# Redesigning a Minibinder for Archaeal Cytidylate Kinase

A tryptophan stands out on the surface of cytidylate kinase from Archaea, flanked by a phenylalanine and a proline and bordered by lysines and arginines. The enzyme transfers phosphate to CMP, but here it serves only as a surface to hold. The binder is a helical minibinder.

Target sequence: MMRVAVSGMTGCGATTVTKIVAGRLRLKRINYTFHDLARERGIPFSKLQFDKIEREFPKWDLLLDGKQVARVAKAKQCIVGSRLAVWLDGAVAKKLKKRVKIDAKFWLEVPLRVRAKRVAKREKKPFSQALRETALRDKNNAARYKKLYGIDVRKKPRGTITIDAERLDAKGVADAIVRKVKK

Starting binder sequence: SKTQEGLEIFLQGNFAKGEETVERVIDDPTPEDIAFLERKAEEAPSPDVRNYAKFVLAMIDEQQKEKAEQQ

In silico complex, binder last:
Amino acid sequence: MMRVAVSGMTGCGATTVTKIVAGRLRLKRINYTFHDLARERGIPFSKLQFDKIEREFPKWDLLLDGKQVARVAKAKQCIVGSRLAVWLDGAVAKKLKKRVKIDAKFWLEVPLRVRAKRVAKREKKPFSQALRETALRDKNNAARYKKLYGIDVRKKPRGTITIDAERLDAKGVADAIVRKVKK
Amino acid sequence: SKTQEGLEIFLQGNFAKGEETVERVIDDPTPEDIAFLERKAEEAPSPDVRNYAKFVLAMIDEQQKEKAEQQ
Repeated sequence: MMRVAVSGMTGCGATTVTKIVAGRLRLKRINYTFHDLARERGIPFSKLQFDKIEREFPKWDLLLDGKQVARVAKAKQCIVGSRLAVWLDGAVAKKLKKRVKIDAKFWLEVPLRVRAKRVAKREKKPFSQALRETALRDKNNAARYKKLYGIDVRKKPRGTITIDAERLDAKGVADAIVRKVKK
Repeated sequence: SKTQEGLEIFLQGNFAKGEETVERVIDDPTPEDIAFLERKAEEAPSPDVRNYAKFVLAMIDEQQKEKAEQQ
């Protein structure tokens, strides 16, 4: 049927875009990480606790990634927006010995400086700080997923459609995705 | 019990030693496992221990939801 994946670097807007696309195409939104679990359950992890979990227990991520793959495989009409979404049917499924197929994959291309401006505005901090933090989050994610899955999450996989999202708002990006899916 | 000992090791932040026990409990919890974790989530002196216990309970709940959806 129709399983859509949307990925991009920190601050690319994937969460907002997937919510809009899900509404327009009547797709079930499936996006569930340990960060989302902690937030939804009101677990007040400090930054130090998150960092410790990511450093010392990346296997916890594998458990949640496995549930994500299984939910996508069972859903016939879904959208996933996350750093890892476009790899769920590739390296992630292979590592976890699961089977899933993503029908359409999108990469939201946004330059680092633009993503950092969005982060700075959202988090109400100086641009230079937001730039360093955005780059560091990208670097840490790349290191983590190379360790877990042997991939470089900074390089979209083959068969992923690039959406130039630099000058589009979330609605415009969602419109572009909807047009490509309906085509 | 040995299970509670492994859970406590994990909750104290030694993830390497405790993770096998936690994985087993997440996959197949007993009422005693849940009661132990609930007591730690409410009563443990360390906020870190309380947060880790809450997280293990959340993972158990997600696993139970997944099993129910597959049936």

The tryptophan is the target's W60. In the starting design, the binder's F10, F55 and M59 packed against it. Binder F15 lay over the target's K52, I53, E56 and F57, while binder D61 and E62 formed salt bridges with the target's R41. The structures and binding effects described here were all computed, not measured in a laboratory. Each mutant was compared with the working design, the best one so far.

## 1. E23→D / F55→Q / Q63→E

The E23→D / F55→Q / Q63→E mutant was predicted to bind the target far less avidly than the working design, which stayed unchanged. On helix 4, F55 had been buried among the target's F34, L37, I43, F45 and W60. Helix 2's E23 had paired with the target's K59, and Q63 had hydrogen-bonded to its K67. The mutant could not be placed reliably, so its new contacts are unknown. A polar glutamine probably suits that greasy pocket poorly, though the three substitutions were not separated.

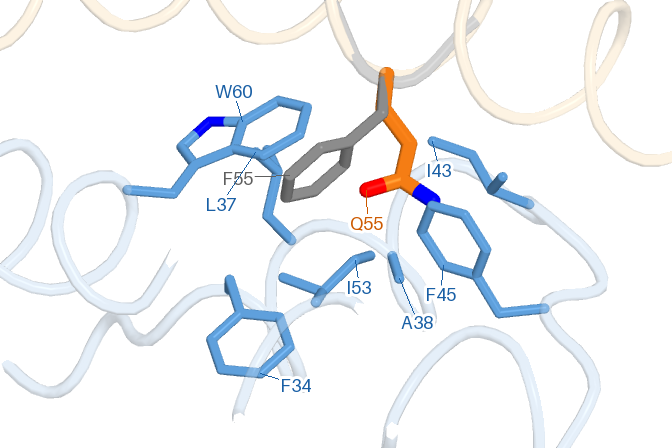
Close-up of F55→Q laid onto the earlier design's pose, with the old side chain in gray, the new one in orange and the target's F34, L37, I43, F45 and W60 in blue. Here and below, any dashes link polar atoms that lie close in one sampled model; the text goes by what most predictions agree on, which may be fewer bonds.

## 2. E19→A / M59→F / E66→F

With E19→A, M59→F and E66→F under evaluation, the resulting binder was predicted to be a tighter binder than the working design, and all three were carried forward. Binder F59, on helix 4, covered the target's F34, L37, F57, W60 and L63. Further along that helix, F66 gave up a salt bridge with the target's R71 and packed on its L96. On helix 2, A19 lost E19's salt bridge with K59 and rested on P58. The added aromatic surface may have outweighed the lost charge pairs.

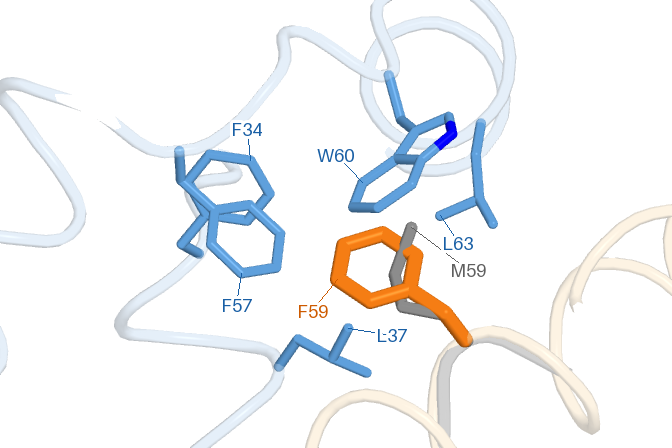
Close-up of M59→F, with the old binder laid onto the new pose, beside the target's F34, L37, F57, W60 and L63.

## 3. A19→E / E62→R

As a result of A19→E / E62→R, affinity toward the target was predicted to be lost, by a large margin, and the working design stood. Helix 4's E62 had bridged the target's R41 and K67. R62 leaned on Y32 and L37 instead, close to the target's positively charged R71. On helix 2, E19 touched F57 and K59, and the whole pose shifted. Reversing the charge at 62 beside a basic surface is a likely contributor.

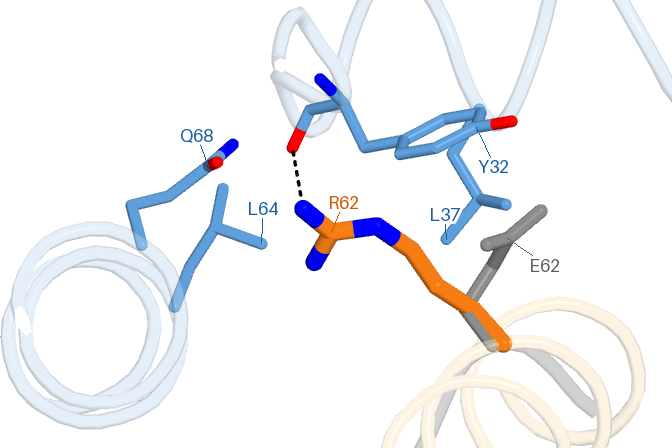
Close-up of E62→R, with the old binder laid onto the new pose, near the target's Y32 and L37.

## 4. F15→A / D48→E / D61→N

Applied to this binder, F15→A / D48→E / D61→N was predicted to be strongly detrimental to binding the target, so none was kept. Helix 2's F15 had covered the target's K52, I53, E56 and F57; A15 reached only E56 and F57. At helix 4, E48 all but lost D48's contact with the target's Q49, and N61 kept a hydrogen bond to R41 but not the salt bridge. Lost hydrophobic surface and lost charge both plausibly hurt, in unknown proportions.

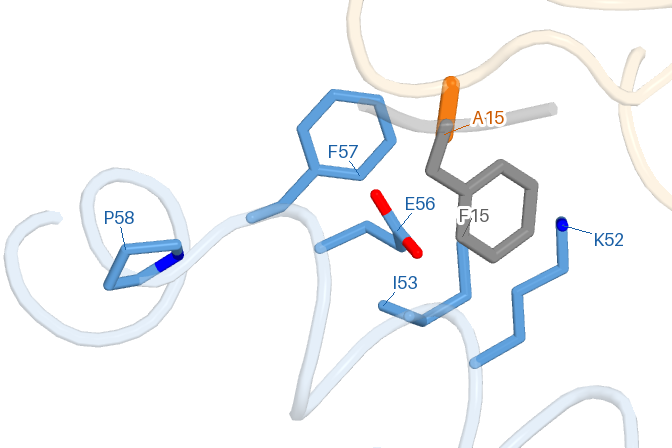
Close-up of F15→A beside the target's K52, I53, E56 and F57.

## 5. K54→I / F55→I

Under K54→I / F55→I, binding to the target was predicted to be about the same, and the working design was left as it was. Both positions lie on helix 4. I55 still packed on the target's F34, L37, I43 and F45, though it gave up A38 and F57. I54 kept K54's contact with I43 and added R41. Isoleucine is also hydrophobic, which may be why the pocket accepted it in this pairing.

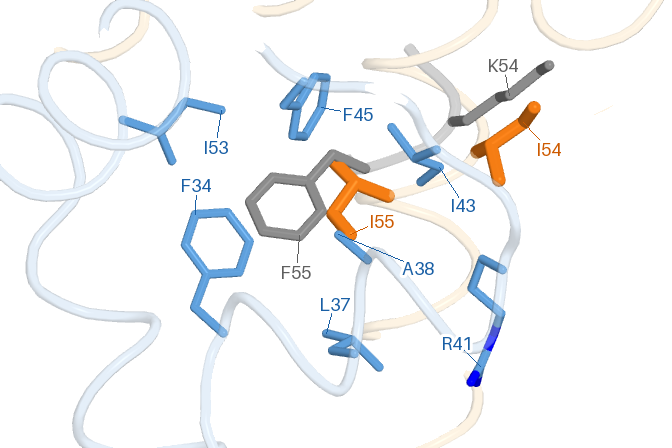
Close-up of K54→I and F55→I near the target's F34, L37, R41, I43 and F45.

## 6. F15→Y / E62→D

The F15→Y / E62→D mutant was predicted to bind the target far less avidly than the working design, which therefore did not change. Helix 2's Y15 stayed on the target's K52, I53 and E56 but lost F57. Helix 4's D62 retained E62's salt bridges with R41 and K67 but lost its packing on L37 and L63. The nearby backbone hydrogen bond from binder G13 to K52 also disappeared. Aspartate's shorter side chain may explain the lost packing at 62, but the pair's effects cannot be divided.

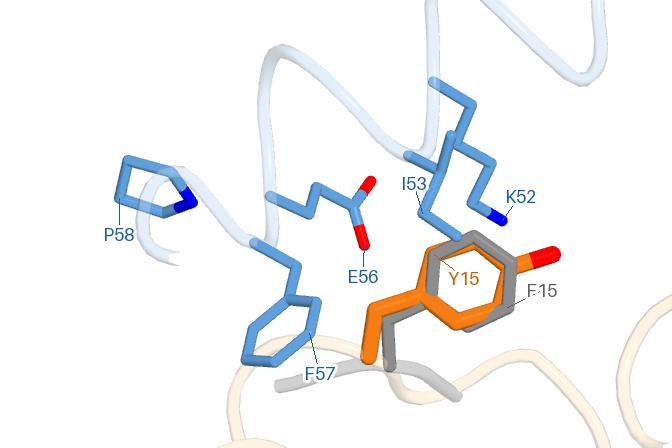
Close-up of F15→Y beside the target's K52, I53, E56 and F57.

## 7. F15→N / K54→F / E62→N

With F15→N, K54→F and E62→N under evaluation, the resulting binder was predicted to be a far looser binder than the working design, and all three were dropped. F15 had been helix 2's hydrophobic contact with the target's I53 and F57. On helix 4, K54 had touched I43, and E62 had bridged R41 and K67. No dependable pose emerged, so the replacements' contacts cannot be described. Asparagine is polar at 15 and uncharged at 62, a plausible mismatch at both places.

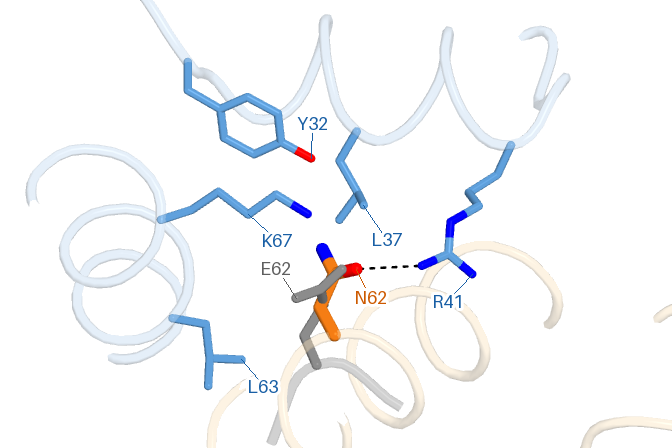
Close-up of E62→N near the target's L37, R41, L63 and K67.

## 8. K54→Y / F55→V / D61→Q

As a result of K54→Y / F55→V / D61→Q, affinity toward the target was predicted to be lost, again by a large margin, and the working design remained. All three sit on helix 4. V55 held the target's F34, I43 and F45 and gained W60, but lost L37, A38 and F57. Y54 still packed on I43. Q61 kept a hydrogen bond to R41 without D61's salt bridge, so the lost negative charge may have contributed.

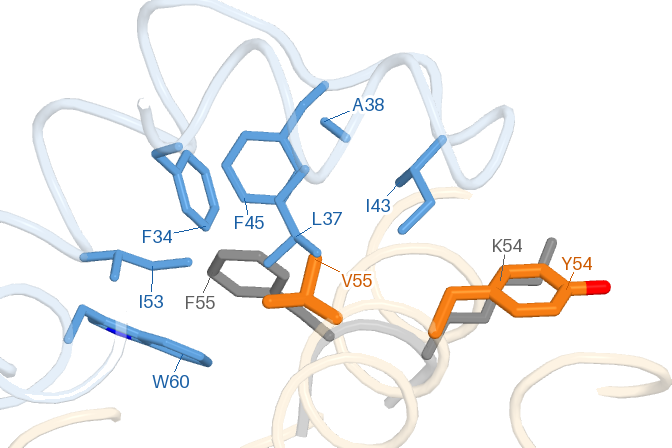
Close-up of K54→Y and F55→V beside the target's F34, L37, I43, F45 and W60.

## 9. F10→Y / K54→L

Applied to this binder, F10→Y / K54→L was predicted to be detrimental to binding the target, so neither was adopted. On helix 1, Y10 still packed on the target's F57 but no longer on P58. On helix 4, L54 rested on I43 just as K54 had. Tyrosine's added polarity might be unwelcome here, but these small contact changes do not really explain the drop.

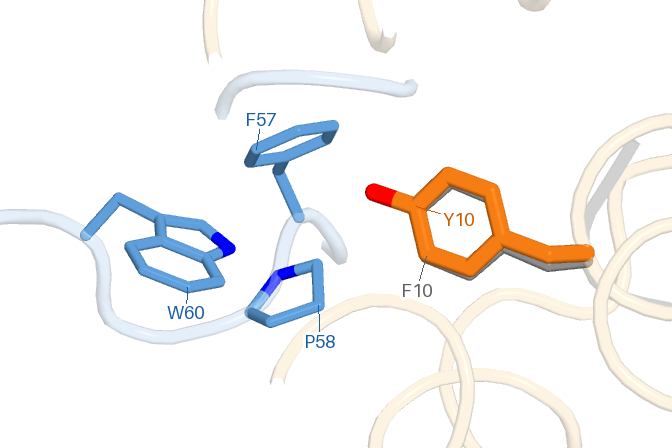
Close-up of F10→Y beside the target's F57 and P58.

## 10. A19→K / F59→M

Under A19→K / F59→M, binding to the target was predicted to be far better, and both joined the working design. Helix 2's K19 packed on the target's P58, as A19 had. On helix 4, M59 restored the starting residue, keeping F34, F57 and W60 while giving up L37 and L63. Elsewhere, binder E23 gained P58, I26 gained F57 and Q63 gained W60. Those gains may have helped, but the contacts do not show which substitution mattered more.

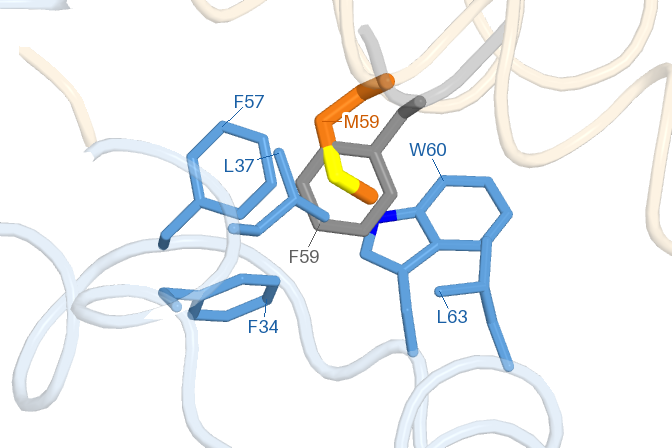
Close-up of F59→M beside the target's F34, L37, F57, W60 and L63.

## 11. Y52→M / A58→D / Q70→W

The Y52→M / A58→D / Q70→W mutant was predicted to bind the target far less avidly than the working design, which was retained. All three positions are on helix 4. Y52 had packed on the target's F45 and I53, and A58 on R41. Q70's side chain had hydrogen-bonded to the backbone of L96, while its own backbone bonded to K97. The mutant had no trustworthy pose. Tryptophan cannot replace glutamine's amide, a possible cost at 70, but the cause remains unresolved.

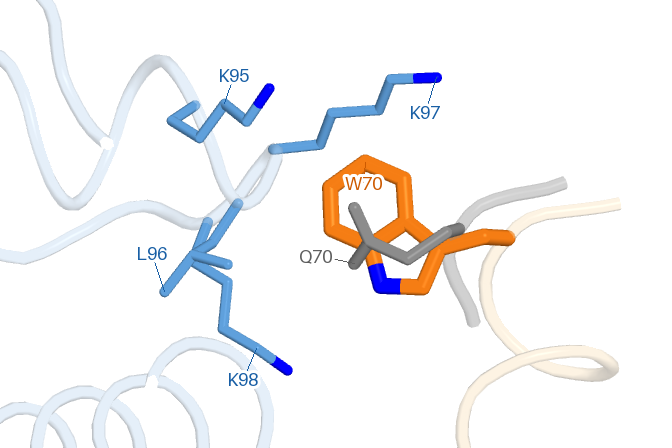
Close-up of Q70→W laid onto the earlier design's pose, near the target's L96 and K97.

## 12. F15→V / A16→K / D48→N

With F15→V, A16→K and D48→N under evaluation, the resulting binder was predicted to be a tighter binder than the working design, and all three were carried forward. Helix 2's V15 packed on the target's K52, E56 and F57, giving up I53, which binder F10 picked up. K16 made a backbone hydrogen bond to E56, so its side chain earns no credit for that bond. On helix 4, N48 still packed on Q49 and bonded to it through its backbone. Valine evidently preserved a hydrophobic contact at 15, although the gain belongs to the trio.

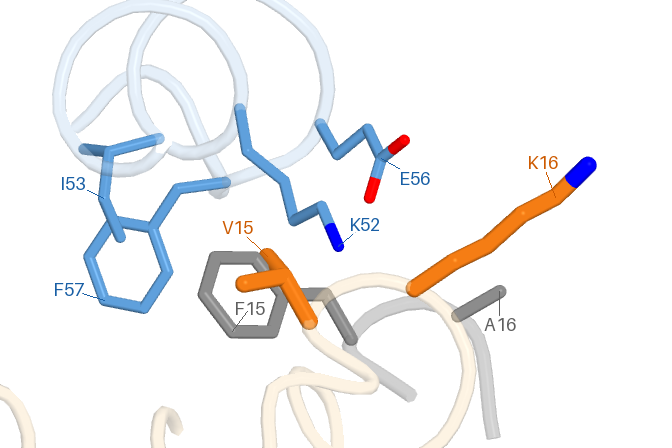
Close-up of F15→V and A16→K beside the target's K52, I53, E56 and F57.

## 13. K19→R / K54→R / E62→R

As a result of K19→R / K54→R / E62→R, affinity toward the target was predicted to be lost, heavily, and the working design stood. Helix 2's R19 exchanged the target's P58 for E56 and F57, adding a hydrogen bond to the backbone of E56. On helix 4, R54 gained hydrogen bonds to the backbone of R41 and G42. R62 packed on L37 and L63 but lost E62's salt bridges with R41 and K67. Placing positive charge at 62 probably outweighed the new bonds.

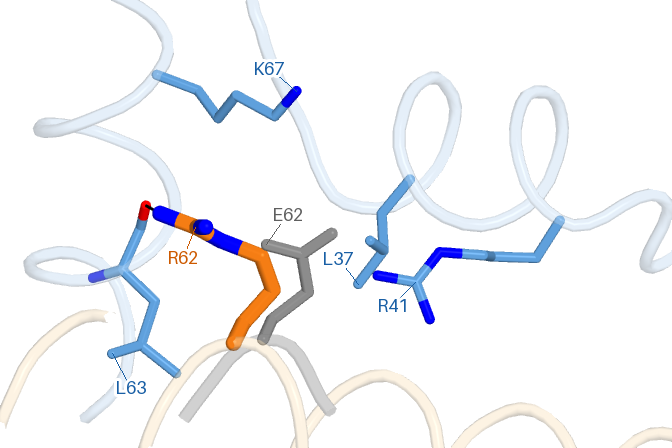
Close-up of E62→R near the target's L37, R41, L63 and K67.

## 14. Q63→M / F66→L / E69→A

Applied to this binder, Q63→M / F66→L / E69→A was predicted to be strongly detrimental to binding the target, and nothing was carried over. On helix 4, M63 stayed on the target's W60, but L66 kept only L62, losing L63 and L96. A69 could not form E69's salt bridge with K98. Neighboring Q70 also lost its side-chain contacts with L96. Lost aromatic surface and lost charge are both reasonable suspects.

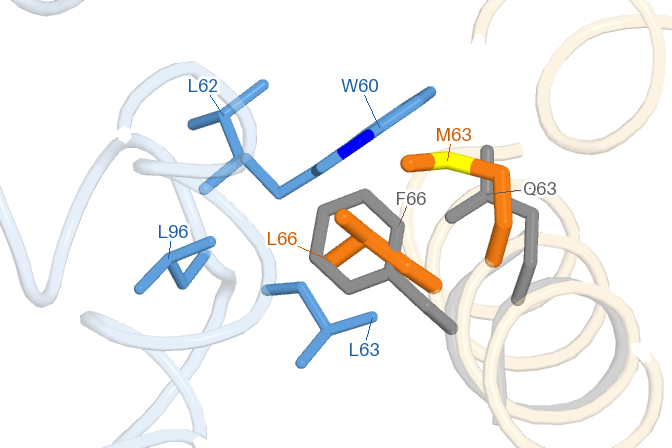
Close-up of Q63→M and F66→L near the target's W60, L62, L63 and L96.

## 15. F10→M / Q63→R

Under F10→M / Q63→R, binding to the target was predicted to be far worse, and the working design was unchanged. Helix 1's M10 kept the target's F57 but lost I53. Helix 4's R63 left W60 and made only slight contact with L63. Binder K19 gained a salt bridge with E56, yet the backbone hydrogen bonds from G13 to K52 and K16 to E56 vanished. Extra positive charge at 63, near a basic stretch of the target, may have been unfavorable.

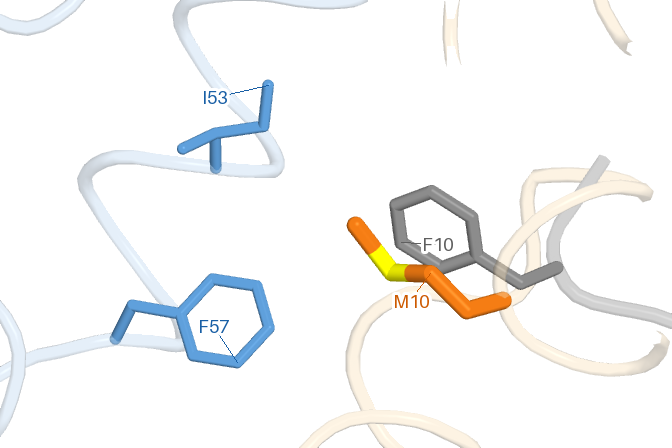
Close-up of F10→M beside the target's I53 and F57.

## 16. F66→D / Q70→D

The F66→D / Q70→D mutant was predicted to bind the target far less avidly than the working design, so neither was kept. At the end of helix 4, D66 lost F66's packing on the target's L62, L63 and L96. D70 lost Q70's bonds to L96 and K97. Both aspartates came near K98 without forming a salt bridge. A charged side chain is a poor substitute for an aromatic one among leucines, which probably contributed.

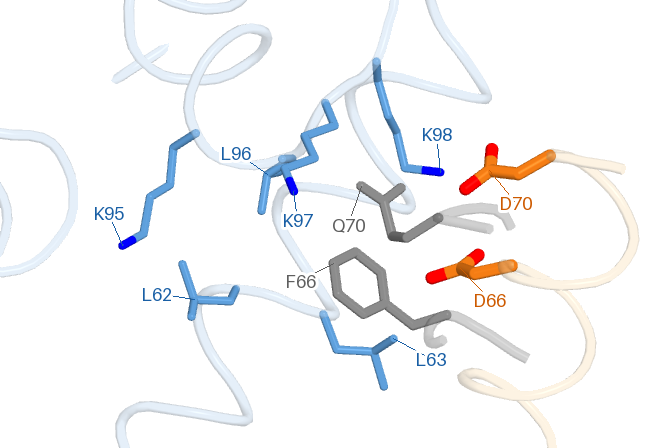
Close-up of F66→D and Q70→D near the target's L62, L63, L96, K97 and K98.

## The final design

The best design overall was the one reached with F15→V / A16→K / D48→N. Relative to the start it carries F15→V, A16→K, E19→K, D48→N and E66→F, and it was predicted to bind far better.

Final binder sequence: SKTQEGLEIFLQGNVKKGKETVERVIDDPTPEDIAFLERKAEEAPSPNVRNYAKFVLAMIDEQQKFKAEQQ

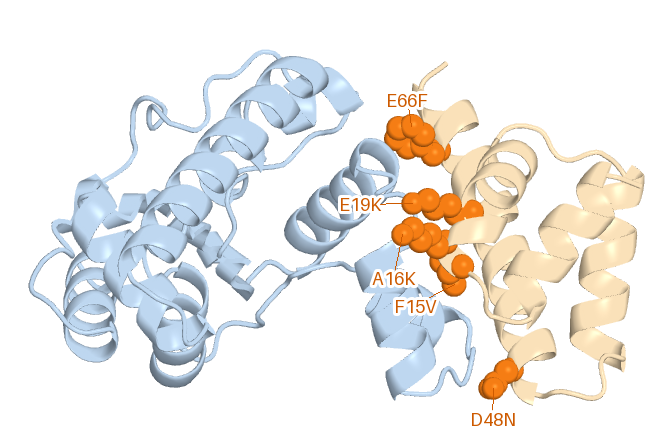
The whole final complex, with the target in pale blue, the binder in pale orange and the side chains that differ from the start as orange spheres.

## What this target wants from a binder

The predictions favor a hydrophobic core facing the target's F34, F45, F57 and W60. Binder position 55 wants a hydrophobic side chain: phenylalanine served throughout, and isoleucine held level alongside K54→I. Position 59 accepted methionine or phenylalanine. Position 10 favored phenylalanine over tyrosine or methionine, and 15 favored valine or phenylalanine, while alanine, tyrosine and asparagine all appeared in losing combinations. At 66, phenylalanine suited the target's leucines better than leucine or aspartate did.

Around that core, the predictions favor acids that meet the target's basic residues: D61 for R41, E62 for R41 and K67, and E69 for K98. Position 62 looks particularly demanding, since arginine, aspartate and asparagine all came with large losses. Q70 is best left able to bond with L96 and K97.

What to avoid is polar side chains in the greasy pocket, positive charge at 62, and trimming the aromatic at 66. Most substitutions were tested in company, so these are leanings rather than isolated effects, and only an experiment could show whether the binder holds.